Engineer: The target is the bacterial isochorismatase of enterobactin synthesis, possibly a single domain of it: MSEIPGTKEELRALIAEKLEIDPGEIADDDDLIEWGLNSVTTMGLAGRWRRAGLDVDAKTLVRNVTVNGWWALLAAA

The starting nanobody, numbered sequentially along its chain, is: QVQLQESGGGLVQAGGSLRLSCTASGRTFNIEATGWFRQAPGKDREFVAAISSSGGSTDNAGSVKGRFTISRDNAKNTVYLQMNSLKPEDTAVYYCAASRWPFMDDEEFYAYWGQGTQVTVSS

In silico complex, binder last:
């Protein structure tokens, strides 16, 4: 069971699941806060990914809260 | 959008006290922290104090620790800064600010700002 999305499509699906919307509704550069993403969910994902070995902290995640912005961080790690 | 309105600033003698208020209105459901920053003439704006939306967590700058107390009244959507033992170096424009994130002392993450209220401490 991979805790860290391995593709942008997996990341979008995870975000859509947390937001309880269809993944197809989220464009790559949509501001996820406008979709209702909150700090509890964001901090939870950051902590989960860090425990799985990702070297990305919560402040880095919140600087660009989009599918593209987060995928760039995950792919680079 | 979130609107923040400060009140309670003014002129006070050194050693005196003031209480600042910050009332939030608008779409406040995503606010995680509310705090105060200040800017003295010719200086960068600096963190003073912040409180979480639950009221369970506070943070104070070292320079005001023990003298300033931050609190909140959730029924009034208002955050208070009680400033005691005021010194001339506390003279500044005080800004209320609100963040959608729990990074209480980090100005970068505060998205909403009031217009500021002047506090002047004379000796």
């Amino acid at each position: 069971m991979s805790e860290i999305p391995g593709t942008k499509e997996e990341l979008r699906a995870l975000i859509a699941e947390k937001l309880e919307i269809d993944p197809g509704e989220i464009a790559d550069d949509d501001d996820l806060i406008e979709w209702g993403l909150n700090s509890v969910t964001t901090m939870g994902l950051a902590g989960r990914w860090r425990r799985a070995g990702l070297d990305v902290d919560a402040k880095t995640l919140v600087r660009n809260v989009t599918v593209n912005g987060w995928w760039a961080l995950l792919a680079a790690a | 959008q979130v609107q923040l309105q400060e009140s309670g600033g003014g002129l006070v003698q050194a050693g005196g006290s003031l209480r600042l208020s910050c009332t939030a209105s608008g779409r406040t459901f995503n606010i995680e922290a509310t705090g105060w920053f200040r800017q003295a003439p010719g200086k960068d704006r600096e963190f003073v104090a912040a409180i979480s939306s639950s009221g369970g967590s506070t943070d104070n700058a070292g320079s005001v620790k023990g003298r300033f107390t931050i609190s909140r009244d959730n029924a009034k959507n208002t955050v208070y800064l009680q400033m005691n033992s005021l010194k001339p170096e506390d003279t500044a424009v005080y800004y209320c600010a609100a963040s959608r994130w729990p990074f209480m002392d980090d100005e970068e993450f505060y998205a909403y700002w009031g217009q500021g209220t002047q506090v002047t401490v004379s000796s």

Analyst: All structures and binding effects here are predicted by computation, not measured.

Engineer: Is binding lost with F29Q and I31V in the binder's CDR1?

Analyst: No, it's predicted to improve, and both swaps enter the parent sequence. Neither position steadily touches the target before or after, so contacts don't explain the gain.

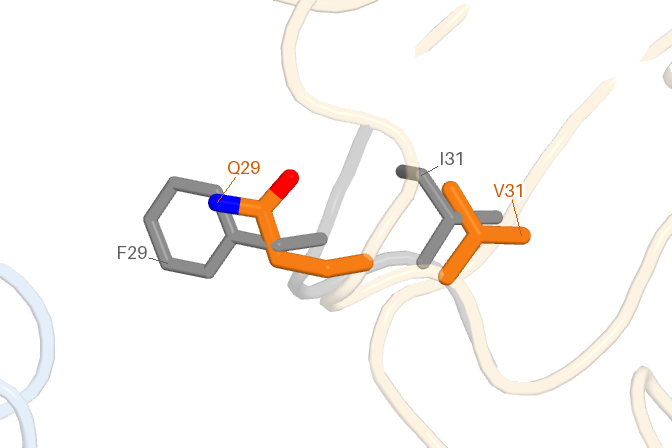
F29Q and I31V, with old side chains gray and new ones orange; target residues, blue in these close-ups, are too distant to appear. These views use one predicted model apiece and draw its polar contacts as dashes; the description keeps to bonds found in a majority of the models.

Engineer: Should I expect E32Q in CDR1 and F109D in CDR3 to leave binding intact, or change it?

Analyst: Change it, much for the worse, with no reliable binding mode predicted. E32 lay against target S39, and F109 against target K59, V62 and R63. Aspartate might complement those positive charges, but it can't replace a ring's nonpolar surface. Either swap could be responsible.

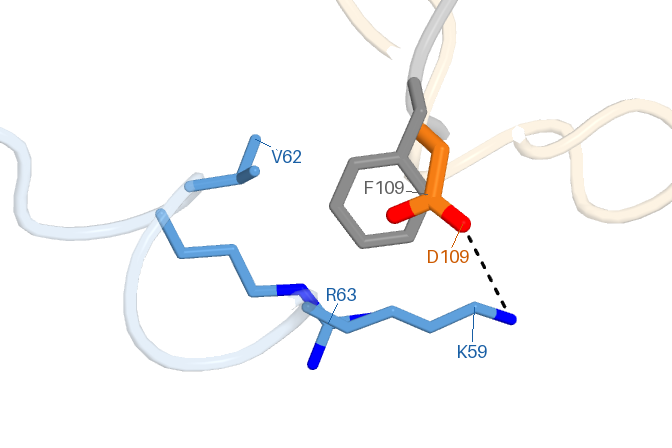
F109D beside target K59, V62 and R63.

Engineer: True or false: W101E with F103Y, both in CDR3, strengthens binding.

Analyst: False; predicted binding gets far weaker, and the binder's placement becomes uncertain. W101 covered target I33, S39, T42, M43 and V62, while F103 met target M43, A58, K59 and V62. Adding a charge and a hydroxyl to this largely nonpolar patch is probably costly.

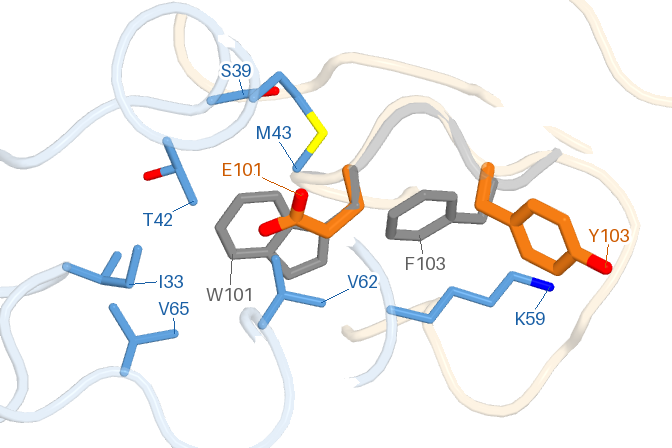
W101E and F103Y, overlaid on the earlier pose, near target I33, M43 and V62.

Engineer: Is binding lost with P102R and F103L?

Analyst: Yes, it declines sharply in the prediction, leaving no dependable pose. Both original residues rested on target M43. Arginine puts a charge near that methionine and removes proline's rigidity, while leucine offers less surface than phenylalanine. This round can't separate those effects.

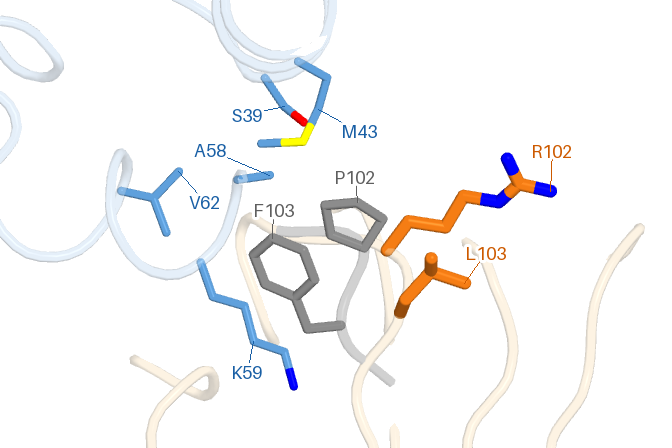
P102R and F103L, overlaid on the earlier pose, near target S39, M43 and V62.

Engineer: Should I expect R100H in CDR3 to preserve binding or change it?

Analyst: Change it, with a large predicted gain, so H100 joins the parent sequence. Both residues contact target I33. A compact, mostly neutral ring may suit that hydrophobic neighbor better than a long, charged chain, though the unchanged contact leaves the reason open.

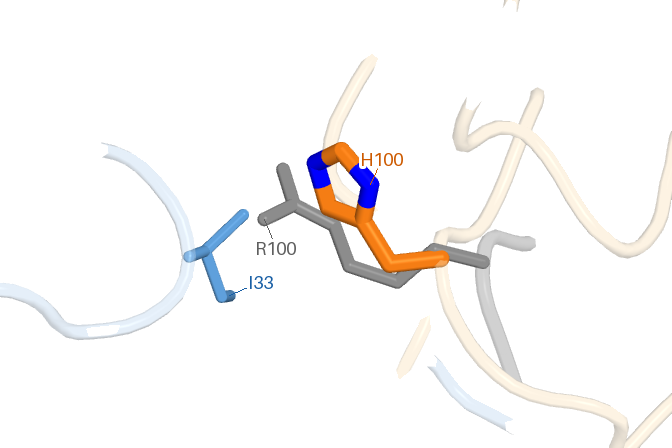
R100H beside target I33.

Engineer: True or false: N30G, E32L and F103Y together strengthen binding.

Analyst: False; modelled binding is far weaker. G30 loses asparagine's faint contact with target G36 and N38, and L32 only grazes target S39. Y103 gains a hydrogen bond to the backbone of target K59 but loses target A58. Evidently a new hydrogen bond doesn't guarantee a better design.

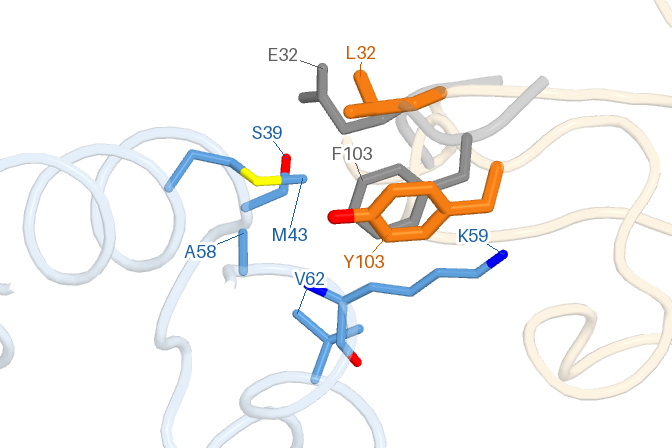
F103Y and E32L near target S39, A58 and K59.

Engineer: Is binding lost with H100M and E108Y?

Analyst: Yes, it's expected to fall steeply, and the pose becomes doubtful. Methionine replaces the ring beside target I33, and tyrosine can't reproduce E108's salt bridge to target R63. Losing that charge pair is a plausible cause, but it isn't isolated.

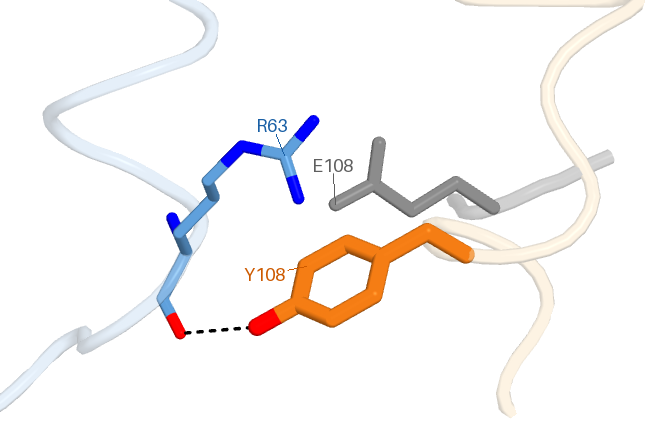
E108Y beside target R63.

Engineer: Should I expect R27F, N30L and F109I to leave binding intact?

Analyst: No, expect a much worse prediction. L30 settles against target G36, but F27 gives up arginine's slight contact with target E34. I109 keeps target V62 while losing K59 and R63, perhaps because a short, branched side chain can't span all of that surface.

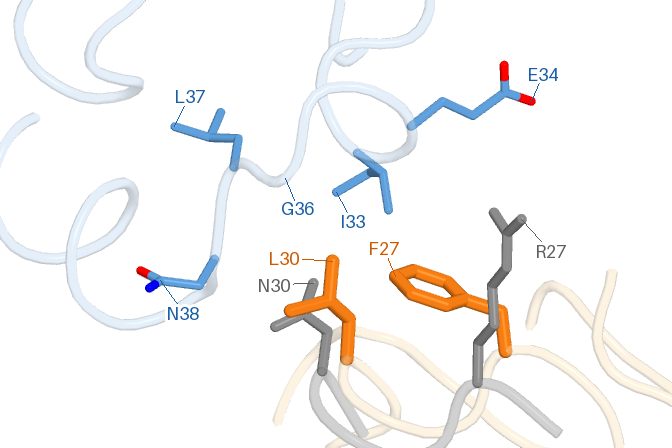
N30L and R27F near target E34, G36 and N38.

Engineer: True or false: S57I in CDR2 strengthens binding.

Analyst: False; predicted binding is essentially unchanged, and the parent sequence keeps serine. Neither residue has a lasting target contact, so the added hydrophobic surface apparently has nothing to meet.

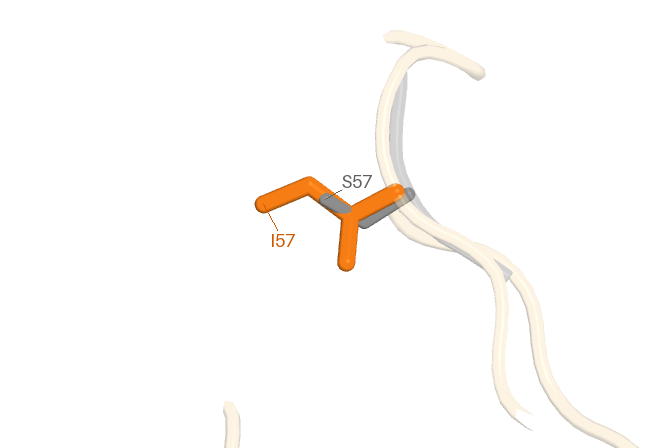
S57I, with no target residue near enough to draw.

Engineer: Is binding lost with N30D and F109L?

Analyst: Yes, computed binding drops a long way. D30 no longer brushes target G36 and N38. L109, like isoleucine, retains only target V62. That recurrence suggests hydrophobicity alone isn't enough at binder position 109, although neither swap came alone.

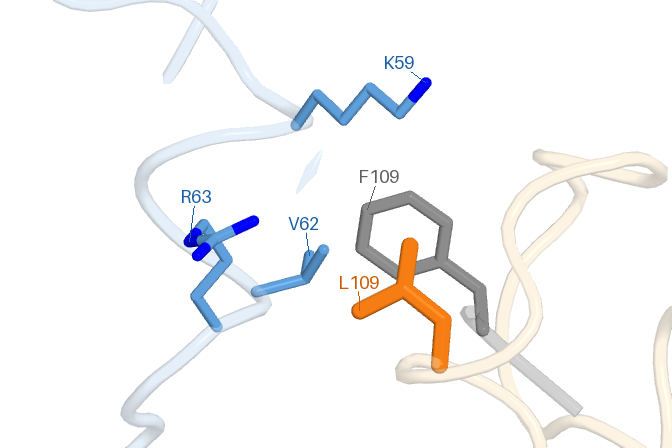
F109L beside target K59, V62 and R63.

Engineer: Should I expect W101Q and F103D to leave binding intact, or change it?

Analyst: Change it, greatly for the worse, with no convincing complex predicted. The two rings covered target I33, M43, A58, V62 and V65 between them. Smaller, polar replacements would probably leave that greasy surface poorly covered, and aspartate is costly to bury.

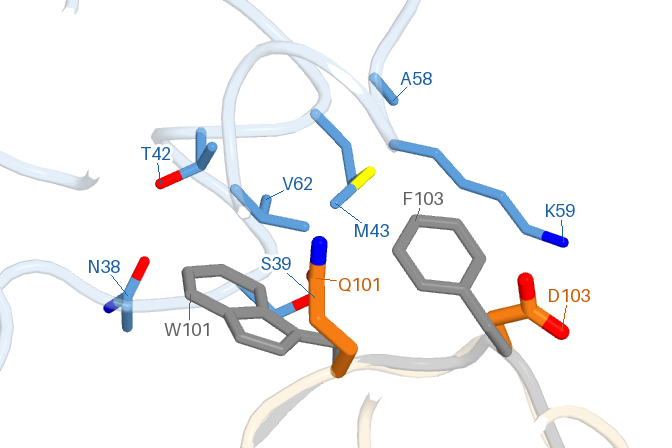
W101Q and F103D, overlaid on the earlier pose, near target T42, M43 and V62.

Engineer: True or false: W101Y alone strengthens binding.

Analyst: False; the prediction is far weaker and the docking uncertain. This single swap shows that an aromatic residue isn't sufficient here. Tryptophan's fused rings stretch across target I33, S39, T42, M43, V62 and V65, and tyrosine probably lacks the breadth.

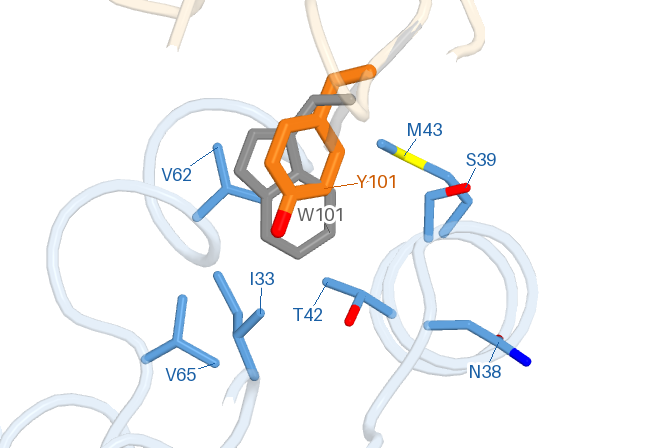
W101Y among target residues including I33, M43, V62 and V65.

Engineer: Is binding lost with F103L alone?

Analyst: Yes, predicted binding falls sharply, again without a trustworthy pose. Leucine is hydrophobic too, so phenylalanine's size and flat shape likely matter against target M43, A58, K59 and V62. This swap could account for the earlier loss with P102R, leaving arginine's own effect unknown.

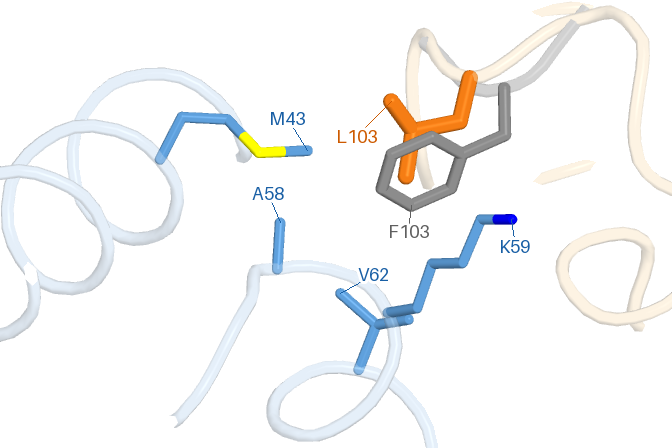
F103L beside target M43, A58, K59 and V62.

Engineer: Should I expect N30L and V31I to preserve binding or change it?

Analyst: Preserve it: the prediction is about level, and the parent sequence stays. L30 sits more firmly on target G36 and N38 than asparagine did, while binder position 31 remains out of contact. Leucine seems tolerated, which points toward R27F or F109I in the earlier round with N30L.

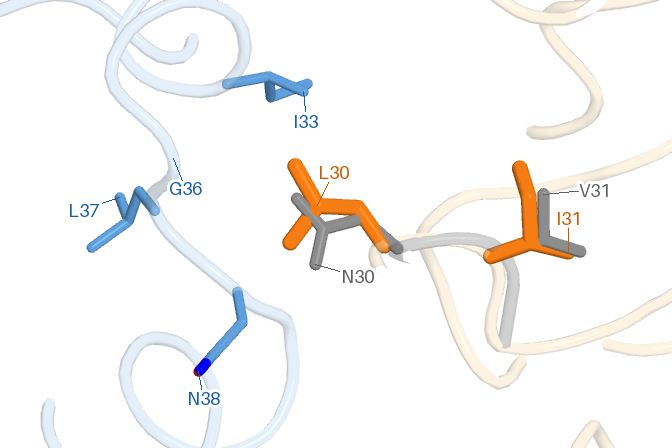
N30L and V31I near target G36, L37 and N38.

Engineer: True or false: E32N, W101N and F103Y together strengthen binding.

Analyst: False; modelled binding is much weaker, with no clear placement. The contact with target S39 and both rings over target M43 and V62 change at once. Since even tyrosine couldn't stand in for W101, small, polar asparagine is a likely contributor.

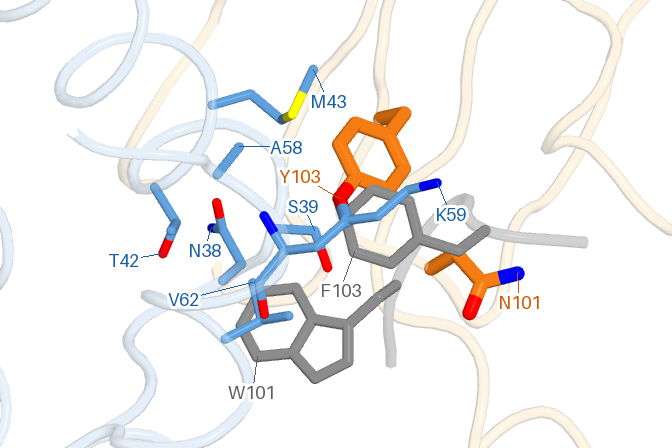
W101N and F103Y near target S39, M43 and V62.

Engineer: Is binding lost with W101F and F109Y?

Analyst: Yes, a large loss is predicted, and the pose is unreliable. Phenylalanine shrinks the ring system between target I33 and V62, while tyrosine adds a hydroxyl near target K59 and R63. The shrinkage fits the W101Y result, but F109Y can't be judged separately.

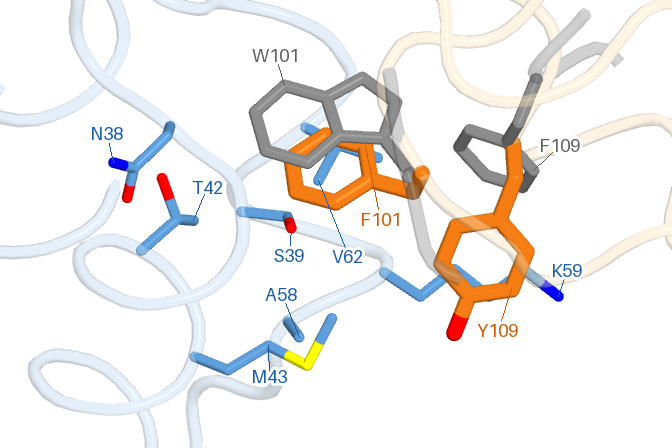
W101F and F109Y near target M43, K59 and V62.

Engineer: Should I expect N30H, P102L and M104L to leave binding intact, or change it?

Analyst: Change it, for the better by prediction, and all three enter the parent sequence. H30 goes from asparagine's light touch on target G36 and N38 to lying against target I33 and hydrogen-bonding to its backbone. L102 trades target M43 for S39, making a hydrogen bond through its own backbone, which unlike proline's has an NH to offer. Binder position 104 stays out of contact.

Other binder residues shift too. E32 gains target N38 and a hydrogen bond to the S39 backbone, while W101 leaves target T42 and M43 and picks up L37. The loops seem to reseat, and no single swap can take the credit.

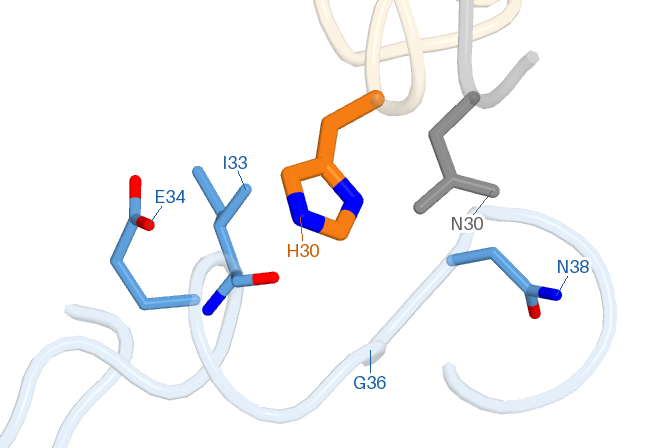
N30H near target I33, E34, G36 and N38.

Engineer: True or false: F109N strengthens binding.

Analyst: False; predicted binding gets far weaker. N109 loses target K59 and R63 and scarcely reaches V62, and binder W101 loses target L37. This isolated swap suggests that F109 both covers its own patch and helps hold CDR3 in place.

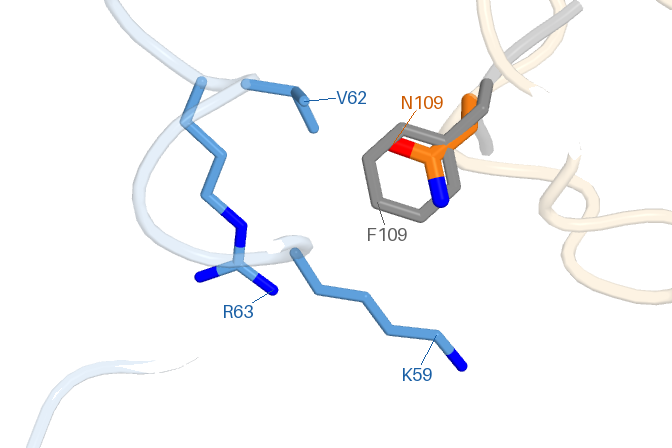
F109N beside target K59, V62 and R63.

Engineer: Which design comes out best overall?

Analyst: The one carrying F29Q, N30H, I31V, R100H, P102L and M104L. It has a confidently modelled interface and is predicted to bind far better than the start: QVQLQESGGGLVQAGGSLRLSCTASGRTQHVEATGWFRQAPGKDREFVAAISSSGGSTDNAGSVKGRFTISRDNAKNTVYLQMNSLKPEDTAVYYCAASHWLFLDDEEFYAYWGQGTQVTVSS

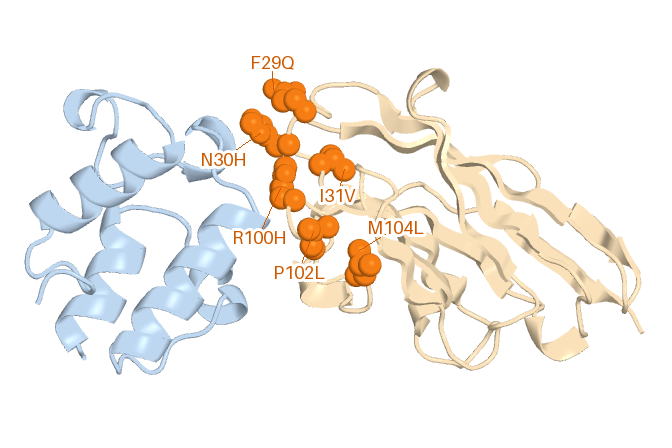
The final complex, with the target pale blue, the binder pale orange and side chains changed from the start as orange spheres.

Engineer: What does this target want from a binder?

Analyst: The predictions favor an aromatic CDR3 core around target V62: tryptophan at 101 reaching target I33, L37 and V65, phenylalanine at 103 over target M43 and A58, and phenylalanine at 109 along target K59 and R63. They also favor histidine over arginine at binder position 100, beside target I33.

Around that core, the best model has hydrogen bonds from binder H30 to target I33, and from binder E32 and the L102 backbone to target S39. Salt bridges pair binder R27 with target E34, D106 with target K59, and E108 with target R63. Keeping these looks sensible, though none was tested alone.

Above all, avoid smaller or more polar side chains at binder positions 101, 103 and 109. Every variant that altered one of those rings, even conservatively, is predicted to bind far worse.